The target was a PepSY domain-containing protein from Alphaproteobacteria, represented by a sequence that may be a single domain: MKKLFAVTAAVLISAPAFASEGPDAATVEKIEAMLAAMECQMDPADIEVEDDGYELDDVICKGGDQFDITLDKDLNETGRRAE

The starting design was a helical minibinder of 93 residues: SEERKKLLKMLQTAATFHSMLLSKLKNKDYEVDKEFLVSIIEEIRSYAPEELKEGVDKLFEIVKKYTNLADMLFELSAQLQKVIASAQRALAQ

Folding the sequences together gives this model.
């Protein structure tokens, strides 16, 4: 069984202890708007802050496609992995 | 304050509902009882201050509007995200 552990544990395992530097509300709003323009959405708790940008885990798009998306600090997409 | 306590209950209920909807979408589990969805939206509305009720009422409209359940759940989740954001802003006051 692949555990739904997952949502919170996977985010924490991939990041060093930067917990105090989660995305601010303005950044979350911009990411949500960007995803909405692509007809996608995600749980904001699954946004992981990295040194060089953001990781968006479990982005869900209209029609059922799902992706993990990486962004740079300017919110430009730098990578995408289908799941 | 009592107003703040209700906002916290609104936010807690909405966040739990949102997590459930995202889980269903993630797992492509589109079977759902519309009466169950309506009952949760009614609970959220019961906690909402008057100025936030308009955004909550859009959730009812989505449940009624869509025949395709996958489309309904997607749109419901998207609108619920906006409702949560509005409640968070109200709580910050």
């Amino acid at each position: 069984m692949k555990k739904l552990f997952a949502v919170t544990a996977a985010v924490l395992i991939s990041a060093p202890a930067f917990a105090s530097e989660g995305p601010d509300a303005a950044t979350v709003e911009k990411i949500e708007a960007m995803l909405a323009a692509m007809e996608c959405q995600m749980d904001p708790a699954d946004i992981e802050v990295e040194d060089d940008g953001y990781e968006l885990d479990d982005v869900i798009c209209k029609g059922g496609d799902q992706f993990d998306i990486t962004l740079d600090k300017d919110l430009n997409e730098t990578g995408r992995r289908a799941e | 304050s009592e107003e703040r306590k209700k906002l916290l209950k609104m936010l807690q209920t909405a966040a739990t509902f949102h997590s459930m909807l995202l889980s269903k979408l993630k797992n492509k589990d589109y079977e759902v009882d519309k009466e169950f969805l309506v009952s949760i939206i009614e609970e959220i509305r019961s906690y909402a201050p008057e100025e936030l009720k308009e955004g909550v009422d859009k959730l009812f409209e989505i449940v009624k509007k869509y025949t395709n359940l996958a489309d309904m759940l997607f749109e419901l989740s998207a609108q619920l995200q906006k409702v949560i954001a509005s409640a968070q802003r109200a709580l910050a006051q």

The site on the target combined acidic side chains (Glu32, Asp43, Asp58) with a surface formed by the loop around Gln41 and the strand bearing Ile60 and Cys61. The binder faced it with helices 1 and 4. All structures and outcomes described here were computed, and none was measured experimentally. Each mutant was made from, and compared with, the best design at that point, termed the baseline.

The mutant Q81L altered helix 4 of the binder, where Gln81 lay against target Glu32 and formed a hydrogen bond with it. Computed binding was essentially unchanged, and the replacement was not kept. The binder shifted, and Leu81 rested on target Pro44 instead. A nonpolar contact with the proline ring may have compensated for the lost polar one.

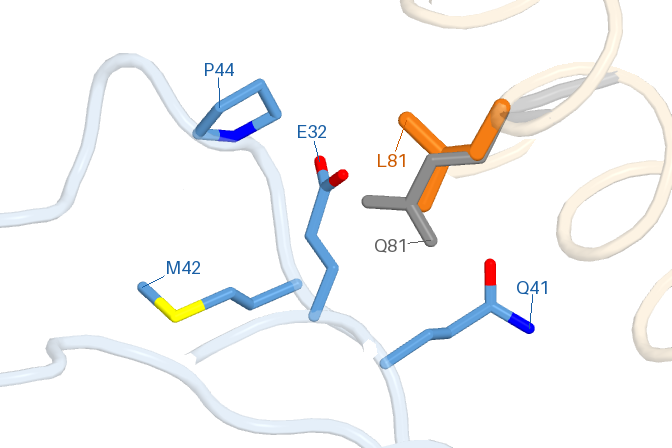
Q81L near target Glu32 and Pro44, with the old binder laid onto the new pose, the old side chain in gray, the new one in orange and target residues in blue. Here and below, any dashes link polar atoms that lie close in one sampled model; only those that persist from model to model count as bonds in the text.

F74S replaced a helix 4 phenylalanine that contacted target Glu39, Cys40, Gln41, Cys61 and Lys62 and made a backbone hydrogen bond to Gln41. This mutant came out far behind in the prediction. In an altered pose, Ser74 retained only the backbone bond. The ring had spanned the target's loop and strand, and serine was presumably much too small to cover that surface.

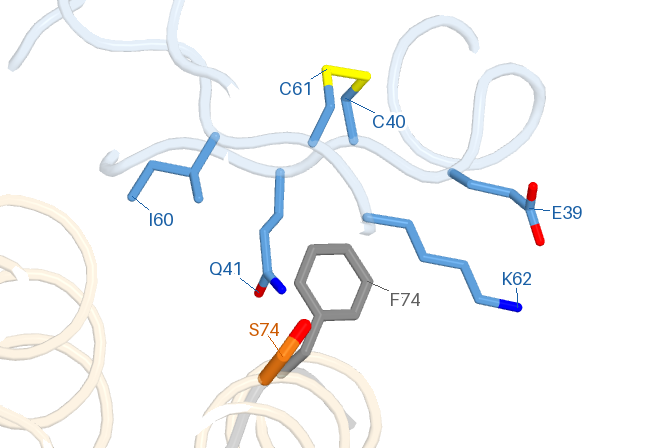
F74S with target residues Glu39 to Gln41 and Ile60 to Lys62.

On helix 1, L22H exchanged a leucine that leaned against target Asp43. The replacement was predicted to be harmless but offered no advantage, so the baseline stood. With some movement of the binder, His22 touched target Met42 and Ile60 as well as Asp43. Histidine has roughly the bulk of leucine, which suggested that a polar side chain was acceptable here if it filled the space.

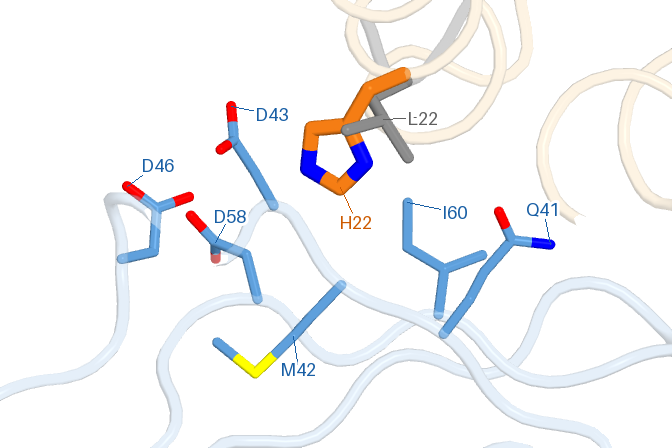
L22H among target residues including Met42, Asp43 and Ile60.

L22N placed an amide at the same position, again removing the leucine that lay on target Asp43. Computed binding went down sharply. The pose changed, but Asn22 still touched Asp43, so the contacts alone did not explain the loss. Asparagine's smaller nonpolar surface and poorer helix propensity may both have contributed.

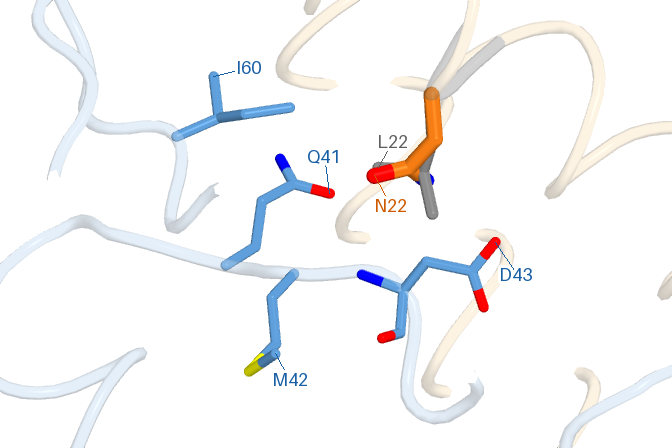
L22N near target Asp43 and Ile60, with the old binder superimposed on the new pose.

In F74K, lysine took the place of the binder ring that covered target Glu39 to Gln41, Cys61 and Lys62. The calculation strongly disfavored this mutant. No reliable arrangement of the complex emerged, so no contacts could be assigned to Lys74. A flexible, charged chain was probably a poor substitute for a flat aromatic face, even with target Glu39 nearby.

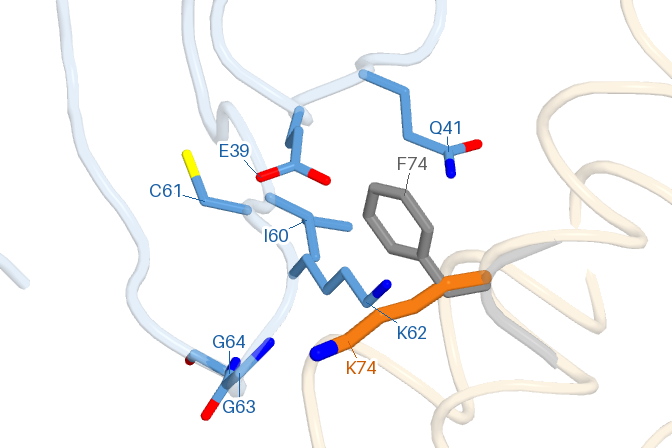
F74K laid onto the earlier design's pose, near target Glu39, Gln41, Cys61 and Lys62.

Binder Lys26, changed in K26Y, reached from helix 1 to target Asp58 and Gln66, forming a salt bridge with the former and a backbone hydrogen bond with the latter. The mutant came out level in the prediction and was not retained. In a shifted pose, Tyr26 preserved the packing against both residues and the backbone bond. Either the salt bridge had contributed little, or the ring made up for its loss.

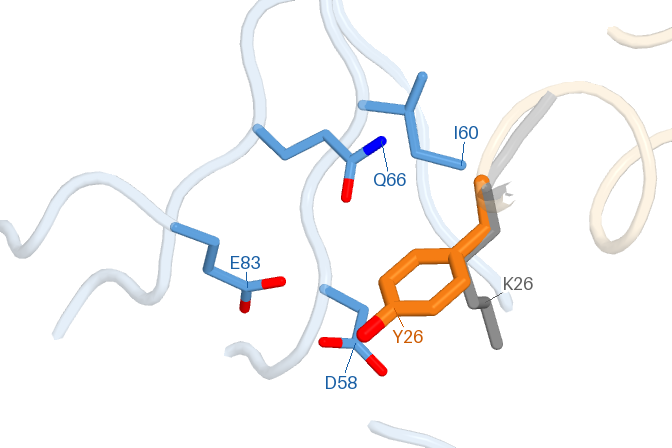
K26Y beside target Asp58 and Gln66, with the old binder overlaid on the new pose.

D71E lengthened an acidic side chain on binder helix 4 that only grazed target Lys62. Computed binding went up, and this mutant became the baseline. The binder moved, yet Glu71 had no consistent partner on the target, leaving the gain unexplained by its contacts. Glutamate suits helices better than aspartate does, so an indirect effect on helix 4 was plausible.

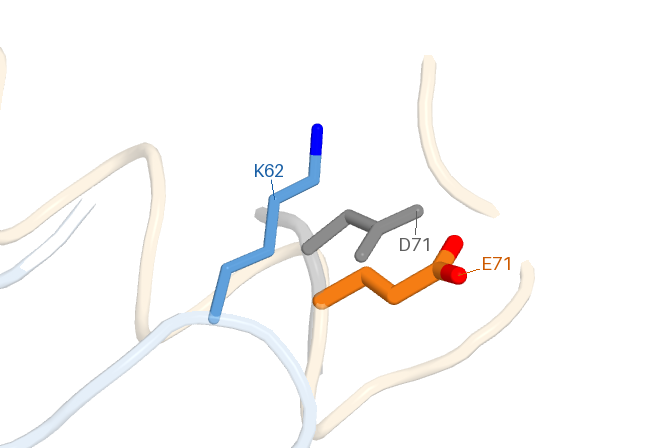
D71E shown with target Lys62.

On this baseline, Q81R replaced a glutamine that now simply rested against target Glu32. The mutant was superior by the score and was carried forward. Arg81 formed a salt bridge with Glu32 and lay against both it and target Pro44. As the pose adjusted, binder Lys26 regained its salt bridge with target Asp58, and binder Phe74 traded contact with target Ile60 for Glu39. Arginine may have helped by joining a polar interaction to the proline contact, where glutamine and leucine had each supplied only one.

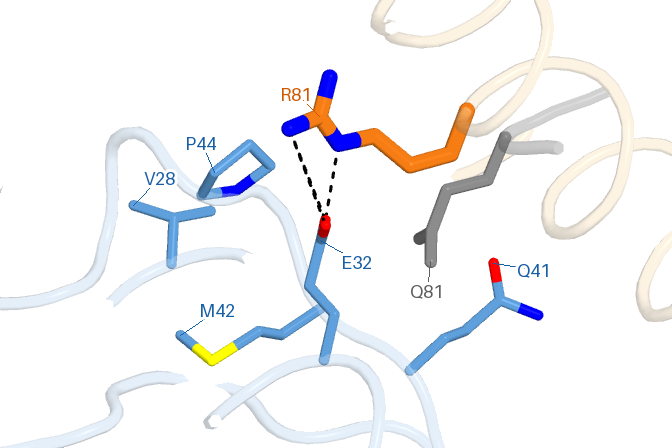
Q81R among target residues including Glu32 and Pro44.

F74L put an aliphatic side chain in place of the binder ring lying across target Glu39 to Gln41, Cys61 and Lys62. The replacement was predicted to be very harmful. The binder could not be placed on the target with confidence. Hydrophobicity alone therefore seemed insufficient, and the size and flatness of phenylalanine were likely to matter.

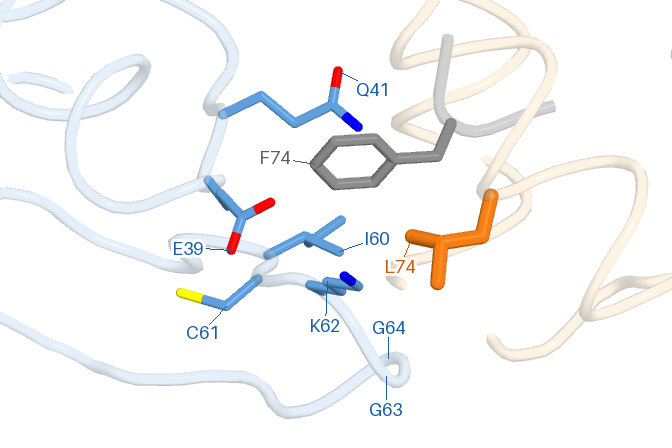
F74L with target Glu39, Gln41 and Ile60 to Gly64.

L25K introduced a charge on helix 1, where binder Leu25 sat against target Ile60. This mutant was markedly inferior by the score. It yielded no trustworthy pose from which to read new contacts. The likely cause was the loss of a hydrophobic pairing, together with the cost of bringing a charged group against isoleucine.

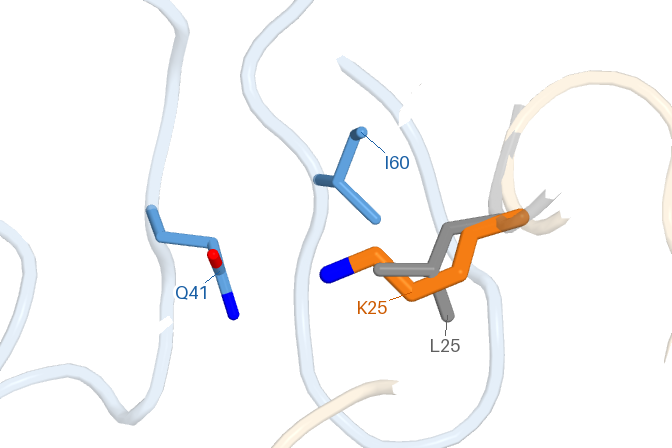
L25K superimposed on the earlier design's pose, beside target Gln41 and Ile60.

F74S was next made in the D71E/Q81R background, where binder Phe74 had the same target partners as at the start. Computed binding fell steeply. Ser74 kept the backbone bond to target Gln41 and added a side-chain hydrogen bond to it, but the binder shifted and its Arg89 lost a salt bridge with target Glu29. The added bond apparently could not replace the broad contact of the ring.

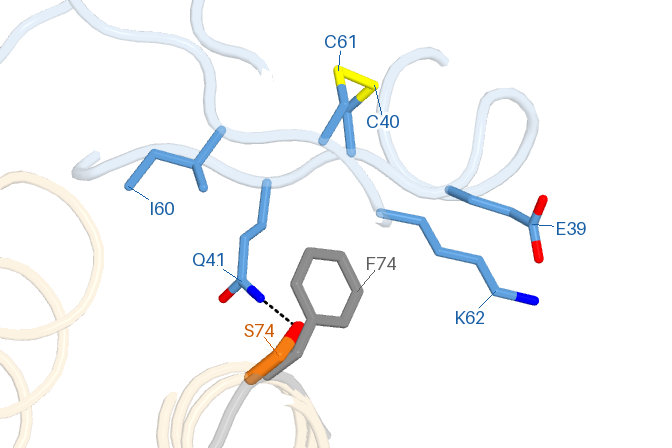
F74S near target Glu39, Cys40, Gln41, Ile60, Cys61 and Lys62.

H18R changed a histidine on binder helix 1 that made no persistent contact with the target. The mutant came out ahead in the prediction and was adopted as the baseline. Arg18 formed a salt bridge with target Glu32 and hydrogen bonds to target Gln41 and the Met42 backbone. Its length and its several hydrogen bond donors probably let it engage groups beyond the reach of histidine.

The pose also changed. Binder Ser19 gained a hydrogen bond to target Asp43, binder Leu22 met target Gln41, and binder Leu25 made a backbone hydrogen bond to target Gln66. Meanwhile, binder Lys26 gave up its salt bridge with target Asp58, and binder Phe74 lost contact with target Glu39 and Cys40. The gain may thus have reflected a reseating of helix 1 as well as the arginine's own bonds.

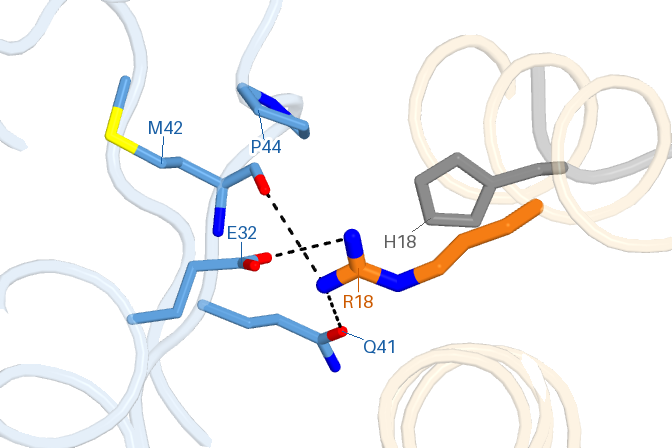
H18R with target Glu32, Gln41, Met42 and Pro44.

E75M removed a carboxylate on binder helix 4 that formed a salt bridge with target Lys62. The calculation was indifferent to the change, and Glu75 was kept. Met75 found no stable contact on the target. The ion pair thus appeared to be worth little, as is common for salt bridges that compete with water.

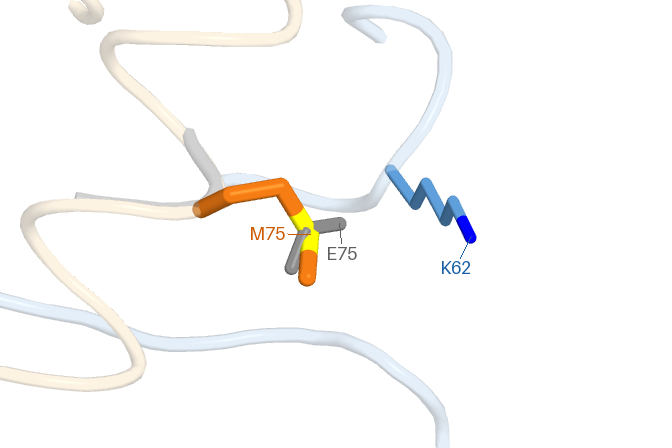
E75M shown with target Lys62.

In L22K, lysine replaced the binder leucine that by now touched both Gln41 and Asp43 of the target. Computed binding stayed about the same, as did the baseline. Lys22 lay along Asp43 and formed salt bridges with it and with target Asp46. Elsewhere, binder Lys26 recovered its bridge to target Asp58, and binder Arg81 took over the bridge to target Glu32 from Arg18 while touching target Pro44 again. The hydrogen bonds from binder Ser19 and Leu25 were lost, so gains and losses may have cancelled.

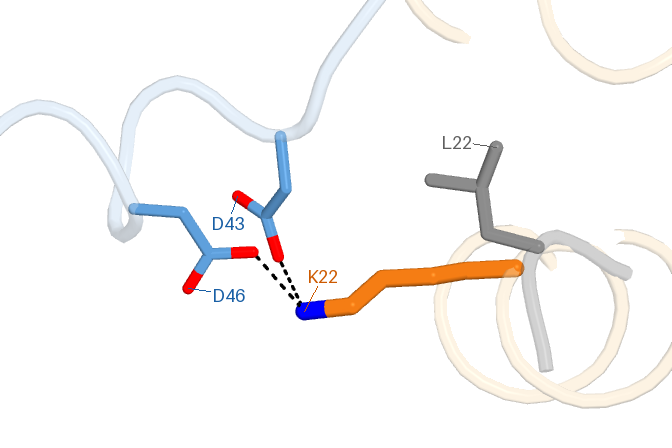
L22K beside target Asp43 and Asp46, with the old binder laid onto the new pose.

K28N altered a binder loop residue that donated a hydrogen bond to the backbone of target Gly64. The replacement was predicted to be neutral and was not carried forward. The shorter Asn28 only brushed target Gln66, which suggested that the bond to Gly64 was dispensable.

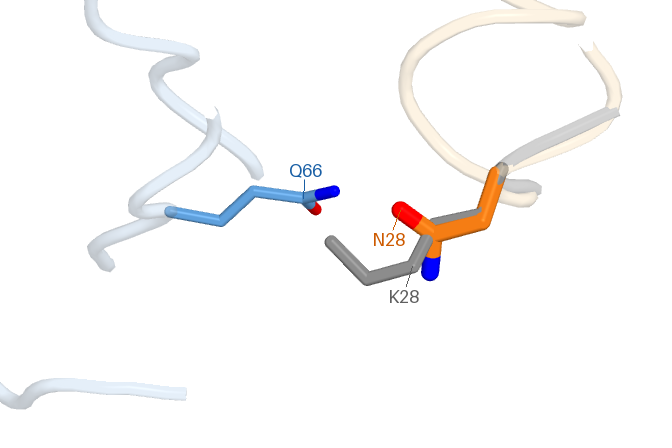
K28N near target Gln66, with the old binder superimposed on the new pose.

R18L substituted leucine for the binder arginine that bonded to target Glu32, Gln41 and Met42. The mutant fell far behind the baseline in the prediction. Leu18 made no lasting contact with the target, and in the shifted pose binder Ser19 lost its hydrogen bond to target Asp43 and binder Ala78 its backbone bond to target Gln41. Taken with the histidine comparison, this implied that the position rewarded arginine's combination of reach, charge and hydrogen bonding.

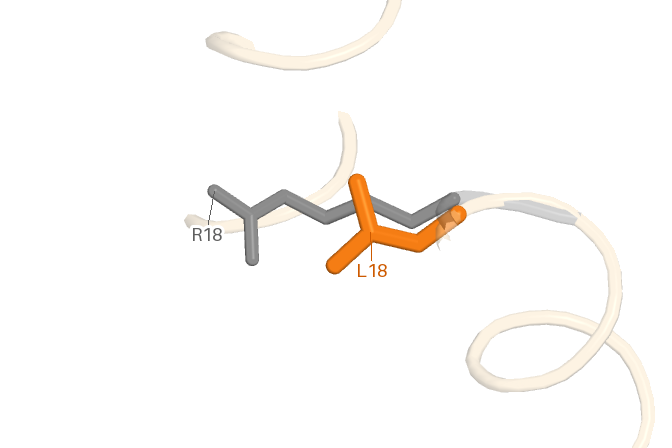
R18L with the old binder overlaid on the new pose and no target residue close enough to be drawn.

The best design of the series was H18R/D71E/Q81R, which had a confidently modelled interface and came out far ahead of the start in the prediction. Its sequence was: SEERKKLLKMLQTAATFRSMLLSKLKNKDYEVDKEFLVSIIEEIRSYAPEELKEGVDKLFEIVKKYTNLAEMLFELSAQLRKVIASAQRALAQ

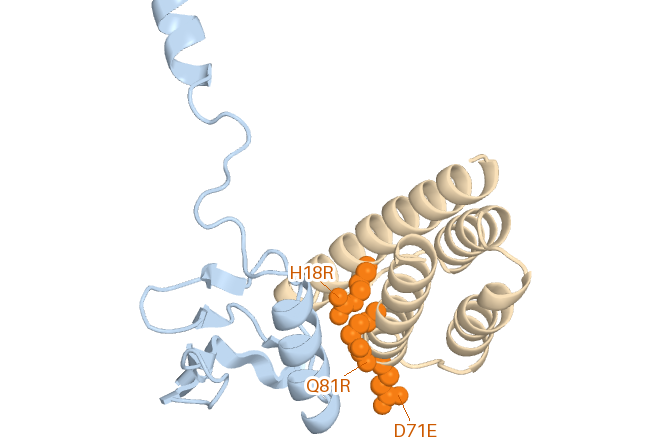
The whole final complex, with the target in pale blue, the binder in pale orange and the side chains of H18R/D71E/Q81R as orange spheres.

Overall, the predictions favored an interface carried by binder positions 74, 25 and 18. They called for phenylalanine at 74, lying across target Gln41 and Ile60 to Lys62, a hydrophobic residue such as leucine at 25 against target Ile60, and arginine at 18 to engage target Glu32, Gln41 and the Met42 backbone. Arginine at 81, near target Glu32, and glutamate at 71 were also preferred, the latter without a direct contact to account for it. Position 22 accepted leucine, histidine or lysine beside target Asp43, while the lysines at 26 and 28 and the glutamate at 75 each tolerated the one replacement tested. By these calculations, the choices to avoid were small, charged or aliphatic substitutes for the ring at 74, lysine at 25, leucine at 18 and asparagine at 22.